# Fitting a minibinder to mouse thioredoxin domain-containing protein 8

A tryptophan sits in a surface loop of mouse thioredoxin domain-containing protein 8, offering a broad aromatic face and a ring NH that can donate a hydrogen bond. This protein is our target, and our binder has 83 residues.

Target sequence: MVKRIKNMSELKELFSDAGNKLVVVEFSAKWCGPCKTIAPVFQAMSLKYQNVTFAQVDVDSSKELAEHCDITMLPTFQMFKYTQKVTPFSRLKRVLCCLRSGPKSKMIFECHGADAKQLEKKIQELM

Starting binder: EEEVELTEEDEKFLAKFDRGSRKLVRFLLKLLKKNKVSYKSLKIAAREFYEKRKIKWNKKKALKLILRLRKYWRKFKKYSSSN

The two are predicted to dock like this:
Amino acid sequence: MVKRIKNMSELKELFSDAGNKLVVVEFSAKWCGPCKTIAPVFQAMSLKYQNVTFAQVDVDSSKELAEHCDITMLPTFQMFKYTQKVTPFSRLKRVLCCLRSGPKSKMIFECHGADAKQLEKKIQELM
Amino acid sequence: EEEVELTEEDEKFLAKFDRGSRKLVRFLLKLLKKNKVSYKSLKIAAREFYEKRKIKWNKKKALKLILRLRKYWRKFKKYSSSN
């Protein structure tokens, strides 16, 4: 099921709830033709890959998110995974605390356009 | 695609631009009239407009045109809100 994200608070909840799952965020707009084309396929992927978290951001509905994200094309799909990989250097308190106190799912991939085959292939690769 | 009608005032505004810029501004104005469109979306749509037509993307020029359009649109939106 594709979750609609309206603000940064909901985005943080999305990443927190996803745990170790791959998170796929689609950036879209109502005026975007290719976004309309891929929408039913993206919804179907969300039902097929229940171990992946799917979300959508409408760039016109959330000024906060639109300004935060450097999106230059629509649709844009960003894929995130939470990383807890600790290196000997990152045992230092500040690096680990930043990851824990402001947990950021790391963007591991970004793609553009309504190429559903390419999108699904990448989801399968990264899940 | 649904045609968006432009008013006489809209055409007067568009006439202030050179032919190339006018095409972009007309396209974006039609988007604004049909949809709720953010500043971010105007920038994205402008880039798509240039790329589809294989015209060299000029970010500074496009942003300047978008700001002029937003100033015009804000005037229109203000009157609509008052009514």

Every structure and outcome here is computed, with no binding measurements behind it.

In the starting model, binder Leu31, Ser41, Ile44 and Ala45 surround that tryptophan, target Trp31. Binder Ser38 and Ser41 hydrogen-bond to target Asp60. Each variant mutates the binder and is compared with the parent sequence, the best design so far.

## Valine 37 to leucine, serine 38 to asparagine, arginine 47 to histidine

Binder Val37 grazes target Trp31 and Asp60, Ser38 bonds to Asp60, and Arg47 brushes target Thr72. The mutant is predicted to grip far less tightly. No reliable pose emerges, perhaps because the Asp60 bonds are disturbed, though no mutation is isolated.

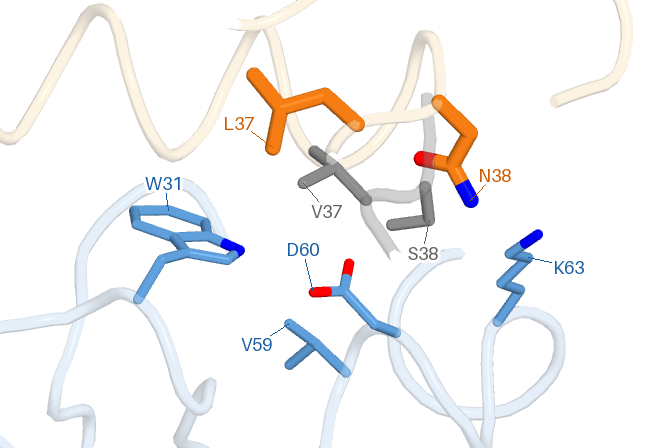
Valine 37 to leucine and serine 38 to asparagine (old gray, new orange), near target Trp31 and Asp60 (blue). Only one of the repeated predictions is pictured each time, with dashes for its possible hydrogen bonds; a bond that most other predictions lack is treated as absent in the text.

## Serine 41 to tyrosine, alanine 45 to leucine, arginine 47 to alanine

Binder Ser41 and Ala45 lie against target Trp31, while Arg47 skims target Thr72. These mutations may render the binder far less potent, the prediction says. Its placement becomes uncertain; two bulky replacements plausibly crowd the ring.

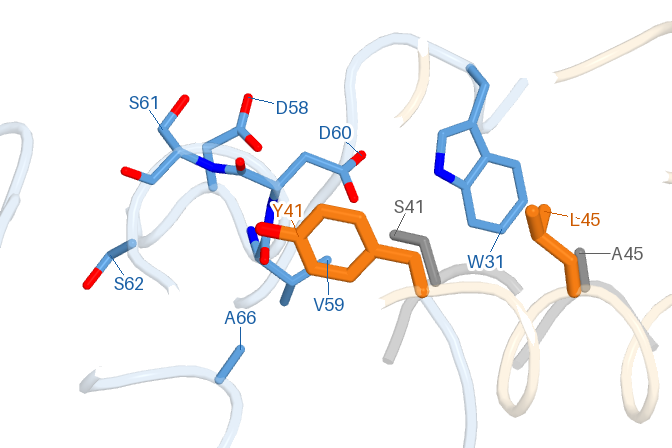
Serine 41 to tyrosine and alanine 45 to leucine, overlaid on the parent pose near target Trp31 and Asp60.

## Isoleucine 44 to tyrosine, glutamate 48 to arginine

Binder Ile44 nestles between target Trp31 and the target's Ile71 to Leu74 stretch; Glu48 just reaches Trp31. The computed verdict is strongly detrimental. No convincing complex forms, and tyrosine may be too large and polar for this greasy patch.

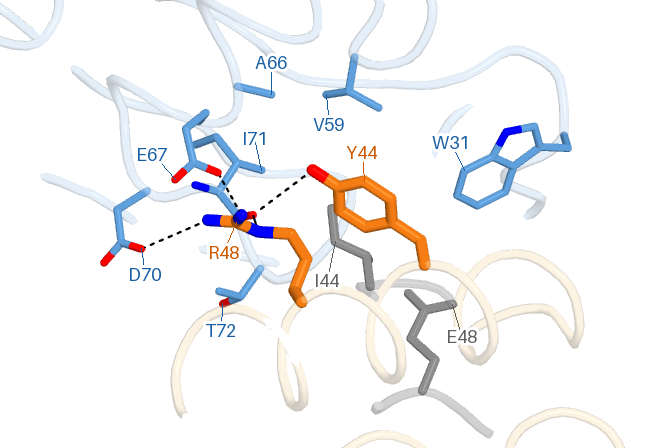
Isoleucine 44 to tyrosine and glutamate 48 to arginine, near target Trp31 and Ile71.

## Leucine 31 to isoleucine, glutamate 48 to lysine

Binder Leu31 rests on target Trp31, which Glu48 only grazes. As I read the prediction, this is a large loss for binding. The pose is unresolved. Charge reversal is the more drastic change and my suspect.

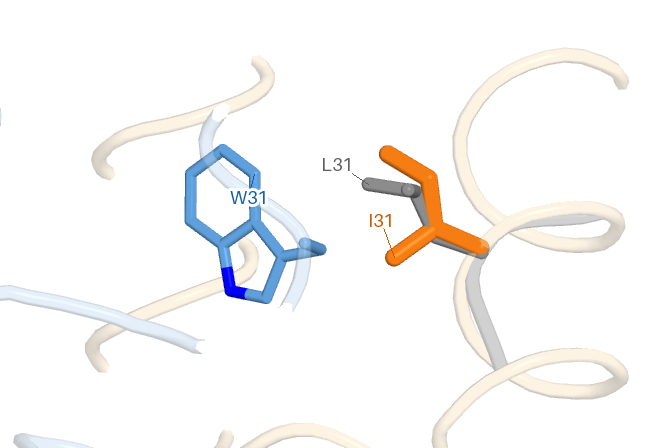
Leucine 31 to isoleucine, overlaid on the parent pose beside target Trp31.

## Glutamate 48 to asparagine

Binder Glu48, at the fringe of target Trp31, now changes alone. In silico, this should lower affinity. The model finds no dependable pose, which so faint an original contact does not explain.

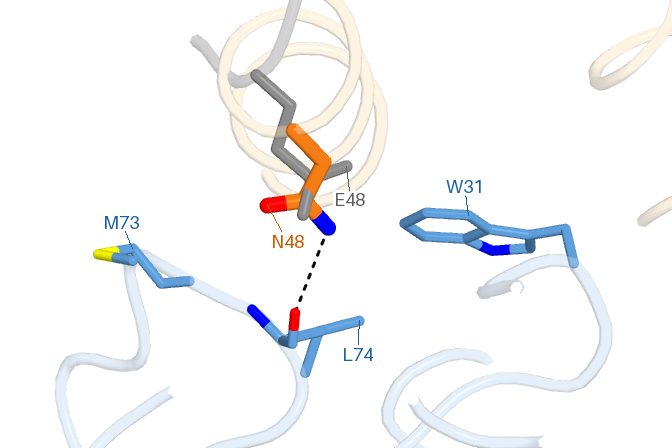
Glutamate 48 to asparagine, near target Trp31, Met73 and Leu74.

## Lysine 40 to valine, serine 41 to histidine

Binder Lys40 touches target Ala66 and bonds to the backbone of target Cys69 and Ile71; Ser41 bonds to target Trp31 and Asp60. On this prediction, binding would be weaker. Docking is uncertain: valine may fall short, or histidine may crowd its neighbors.

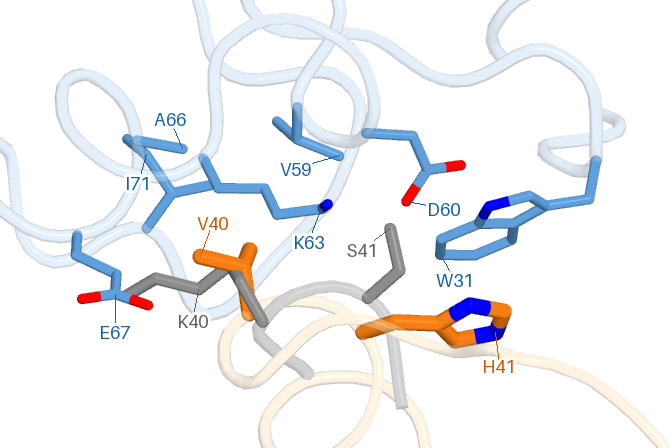
Lysine 40 to valine and serine 41 to histidine, near target Trp31, Asp60 and Ala66.

## Alanine 45 to serine

Binder Ala45 presses its methyl group against target Trp31. The serine form is predicted to hold on far less tightly. No clear pose survives, suggesting that a hydroxyl is costly to bury here.

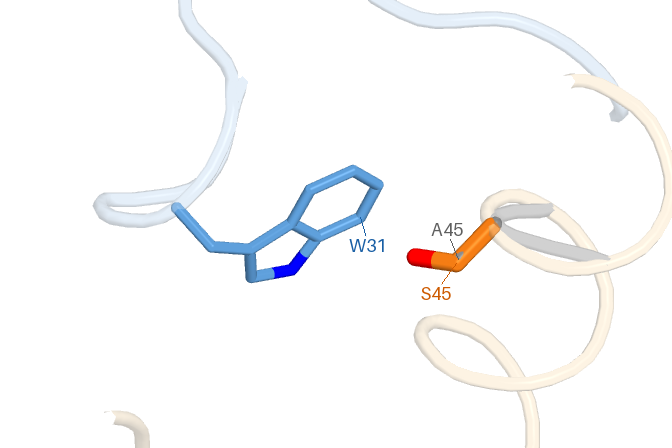
Alanine 45 to serine, overlaid on the parent pose beside target Trp31.

## Leucine 31 to isoleucine, lysine 40 to leucine

Binder Leu31 touches target Trp31, while Lys40 reaches past target Ala66 to the backbone beyond. The pair is expected to make the binder more potent, and both mutations enter the parent sequence. Ile31 keeps the tryptophan contact, and Leu40 lies against target Ala66 and Ile71. Hydrophobic packing may outweigh lysine's lost hydrogen bonds, though neither mutation earns sole credit.

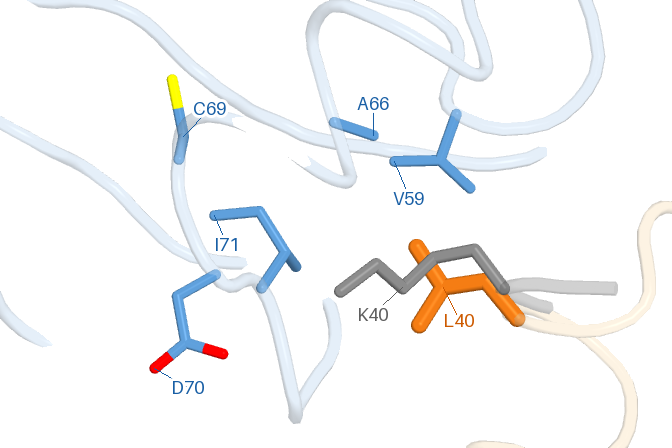
Lysine 40 to leucine, near target Ala66, Cys69 and Ile71.

## Serine 38 to aspartate, leucine 40 to isoleucine, isoleucine 44 to phenylalanine

Binder Ser38 bonds to target Asp60, Leu40 meets target Ala66, and Ile44 spans target Trp31 and Leu74. The modelled verdict is severely detrimental. The binder has no settled position; repulsion between aspartates and phenylalanine's bulk are both plausible causes.

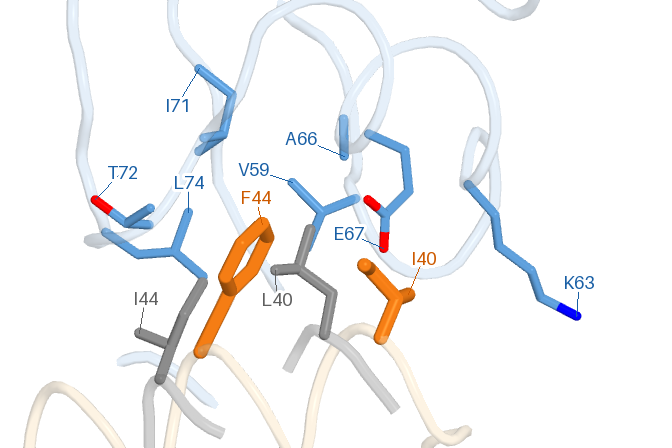
Isoleucine 44 to phenylalanine and leucine 40 to isoleucine, near target Ala66, Ile71 and Leu74.

## Valine 37 to alanine, alanine 45 to valine

Binder Val37 and Ala45 both lean on target Trp31. I see a predicted loss for binding. Val45 retains that contact and Leu40 gains target Val59, but Ala37 merely brushes target Asp60. Lost tryptophan packing at position 37 may be the cost.

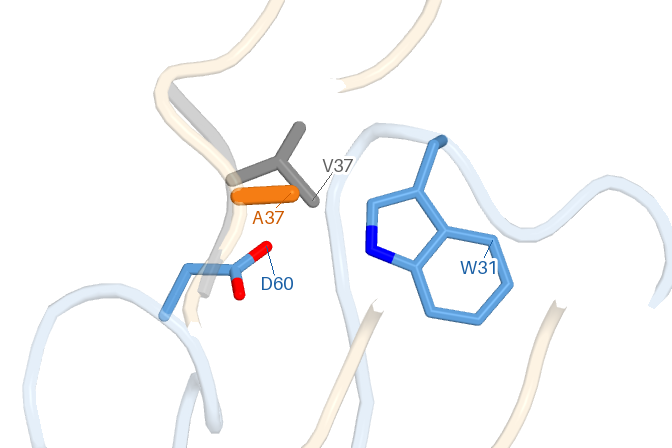
Valine 37 to alanine, near target Trp31 and Asp60.

## Asparagine 35 to leucine, valine 37 to asparagine

Both binder loop residues sit against target Trp31. In silico, these mutations should lower affinity sharply. No trustworthy pose remains, possibly because polar Asn37 is a poor substitute for valine's hydrocarbon surface.

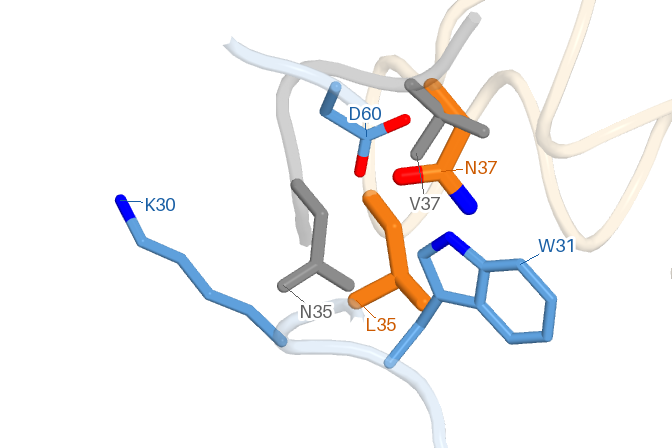
Valine 37 to asparagine and asparagine 35 to leucine, near target Lys30, Trp31 and Asp60.

## Isoleucine 31 to asparagine, asparagine 35 to serine, alanine 45 to glycine

All three binder residues help enclose target Trp31. On this prediction, binding would be much weaker. The complex is poorly defined, probably because smaller or more polar residues strip away the ring's packing partners.

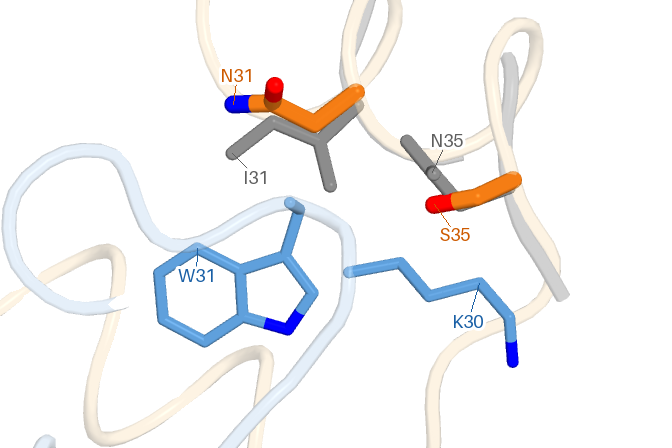
Asparagine 35 to serine and isoleucine 31 to asparagine, overlaid on the parent pose near target Lys30 and Trp31.

## Leucine 40 to glycine, alanine 45 to serine

Binder Leu40 covers target Ala66 and Ile71, and Ala45 meets target Trp31. This form's computed grip is far looser. It cannot be placed reliably. Ser45 already hurts alone, and glycine may compound that by removing packing and loosening the helix.

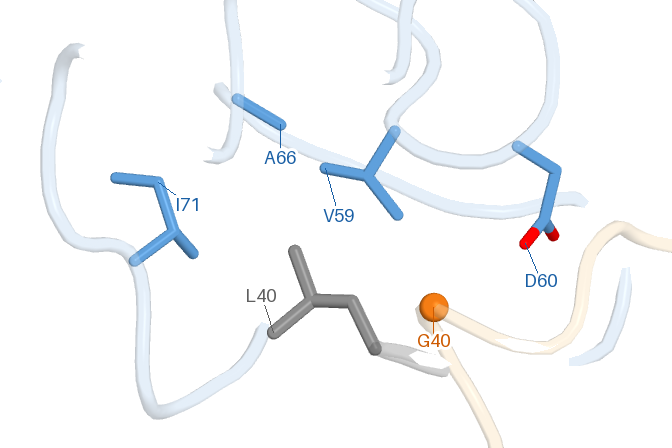
Leucine 40 to glycine, overlaid on the parent pose near target Ala66 and Ile71.

## Asparagine 35 to histidine

Binder Asn35 contacts target Trp31 from a loop. Histidine is predicted to render the binder more potent, and joins the parent sequence. His35 touches target Lys30 as well as Trp31, so its flat ring probably offers a broader packing surface.

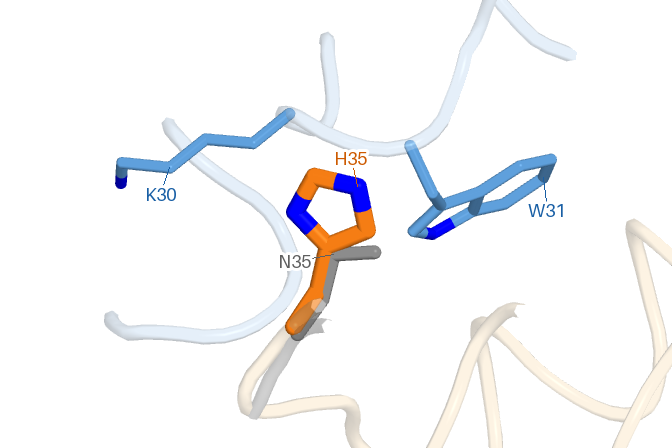
Asparagine 35 to histidine, near target Lys30 and Trp31.

## Serine 38 to threonine

Binder Ser38 bonds to target Asp60 through backbone and side chain, and touches target Lys63. The computed verdict is inconsequential, so the parent sequence stands. Thr38 drops the Lys63 contact but keeps both bonds, presumably because it preserves the hydroxyl and backbone geometry.

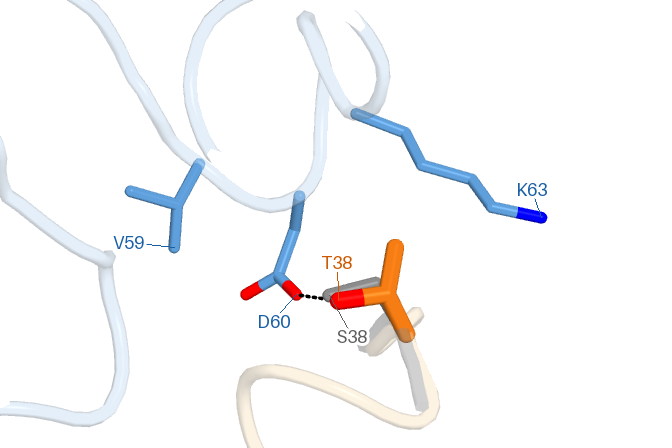
Serine 38 to threonine, near target Asp60 and Lys63.

## Serine 41 to glycine, glutamate 48 to asparagine, tryptophan 57 to methionine

Binder Ser41 bonds to target Trp31 and Asp60, Glu48 skims target Trp31 and Leu74, and Trp57 makes no lasting contact. I read this as a predicted non-event for binding, and nothing is kept. Gly41 gives up serine's bonds, while Asn48 bonds to Leu74's backbone and Arg47 settles on target Thr72. Gains and losses may cancel.

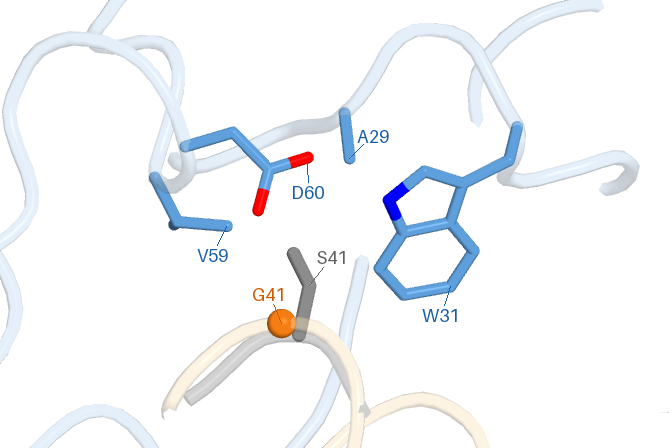
Serine 41 to glycine, near target Trp31 and Asp60.

## Serine 38 to threonine, serine 41 to glycine, glutamate 48 to asparagine

Both binder serines bond to target Asp60, while Glu48 sits at the interface's edge. In silico, this combination should raise affinity, and it becomes the parent sequence.

Thr38 holds target Asp60 and Lys63, and Asn48 both touches target Leu74 and bonds to its backbone. Binder Leu40, Ile44 and Arg47 gain contacts with target Lys63, Val59 and Met73, respectively. Gly41 makes little contact but may let the helix settle closer. Since each mutation has appeared before without benefit, the gain seems to depend on combining them.

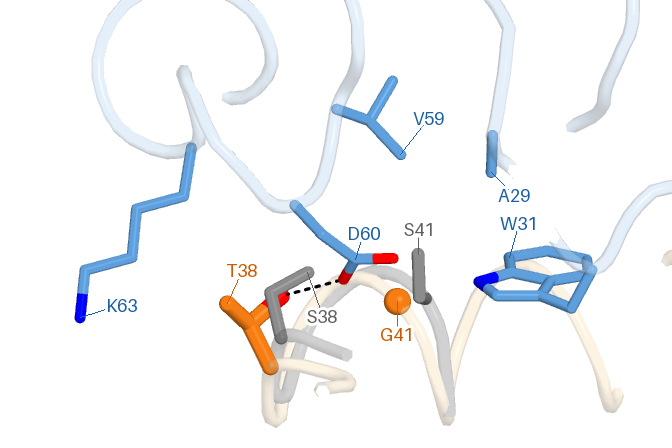
Serine 38 to threonine and serine 41 to glycine, near target Trp31, Asp60 and Lys63.

## Valine 37 to alanine

Binder Val37 rests against target Trp31. On this prediction, trimming it would make binding much weaker. Ala37 scarcely reaches the ring, and binder Glu51 loses target Met73, although Arg47 gains a bond to target Thr72. Valine's two methyl groups appear to supply important packing.

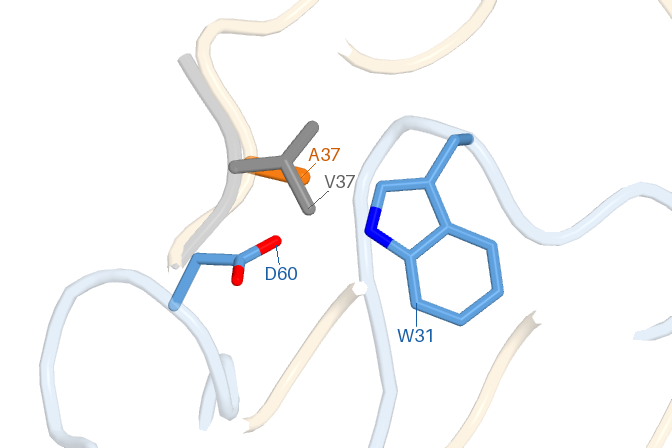
Valine 37 to alanine, beside target Trp31 and Asp60.

## Phenylalanine 27 to arginine, lysine 36 to asparagine, leucine 69 to alanine

Binder Lys36 grazes target Asp60; binder Phe27 and Leu69 have no persistent target contact. The predicted verdict is heavily detrimental. No credible pose appears, and interface contacts do not explain why. Losing two hydrophobic helix residues may destabilize the binder's fold.

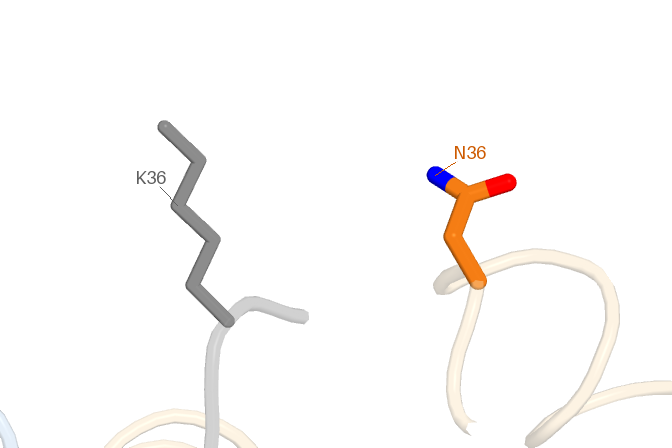
Lysine 36 to asparagine, overlaid on the parent pose, with no target residue close enough to draw.

## What this target wants

The best design carries Ile31, His35, Thr38, Leu40, Gly41 and Asn48. It is predicted to bind far better than the start, with a confidently modelled interface.

Final binder: EEEVELTEEDEKFLAKFDRGSRKLVRFLLKILKKHKVTYLGLKIAARNFYEKRKIKWNKKKALKLILRLRKYWRKFKKYSSSN

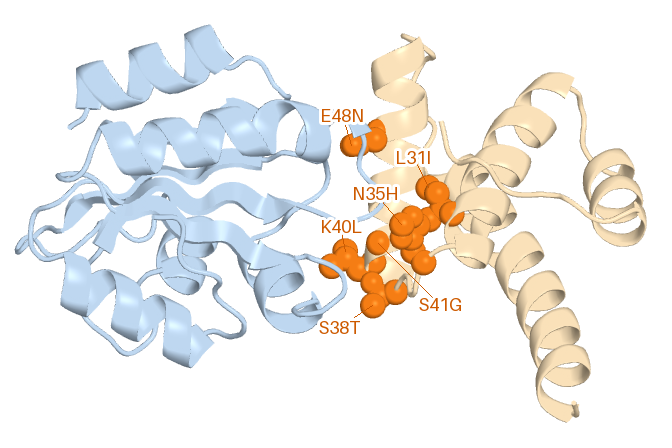
The final complex, with target pale blue, binder pale orange and mutated side chains as orange spheres.

The predictions favor a snug enclosure for target Trp31: aliphatic side chains at binder positions 31, 37 and 44, histidine at 35 and alanine at 45. Binder Ile44 also bridges to target Val59 and the Ile71 to Leu74 loop.

Around that center, they favor serine or threonine at binder position 38 to bond with target Asp60, and leucine at 40 against the target helix bearing Lys63, Ala66 and Glu67. Binder Gly41 and Asn48 are favored as a package with Thr38, with Asn48 reaching target Leu74's backbone while binder Arg47 and Glu51 meet target Met73.

The clearest things to avoid, on these predictions, are shrinking binder Val37 and putting a hydroxyl at 45. Combined mutations also caution against aromatic bulk at 41 or 44, aspartate or asparagine at 38, positive charge at 48, and removing hydrophobic residues that may support the binder's fold.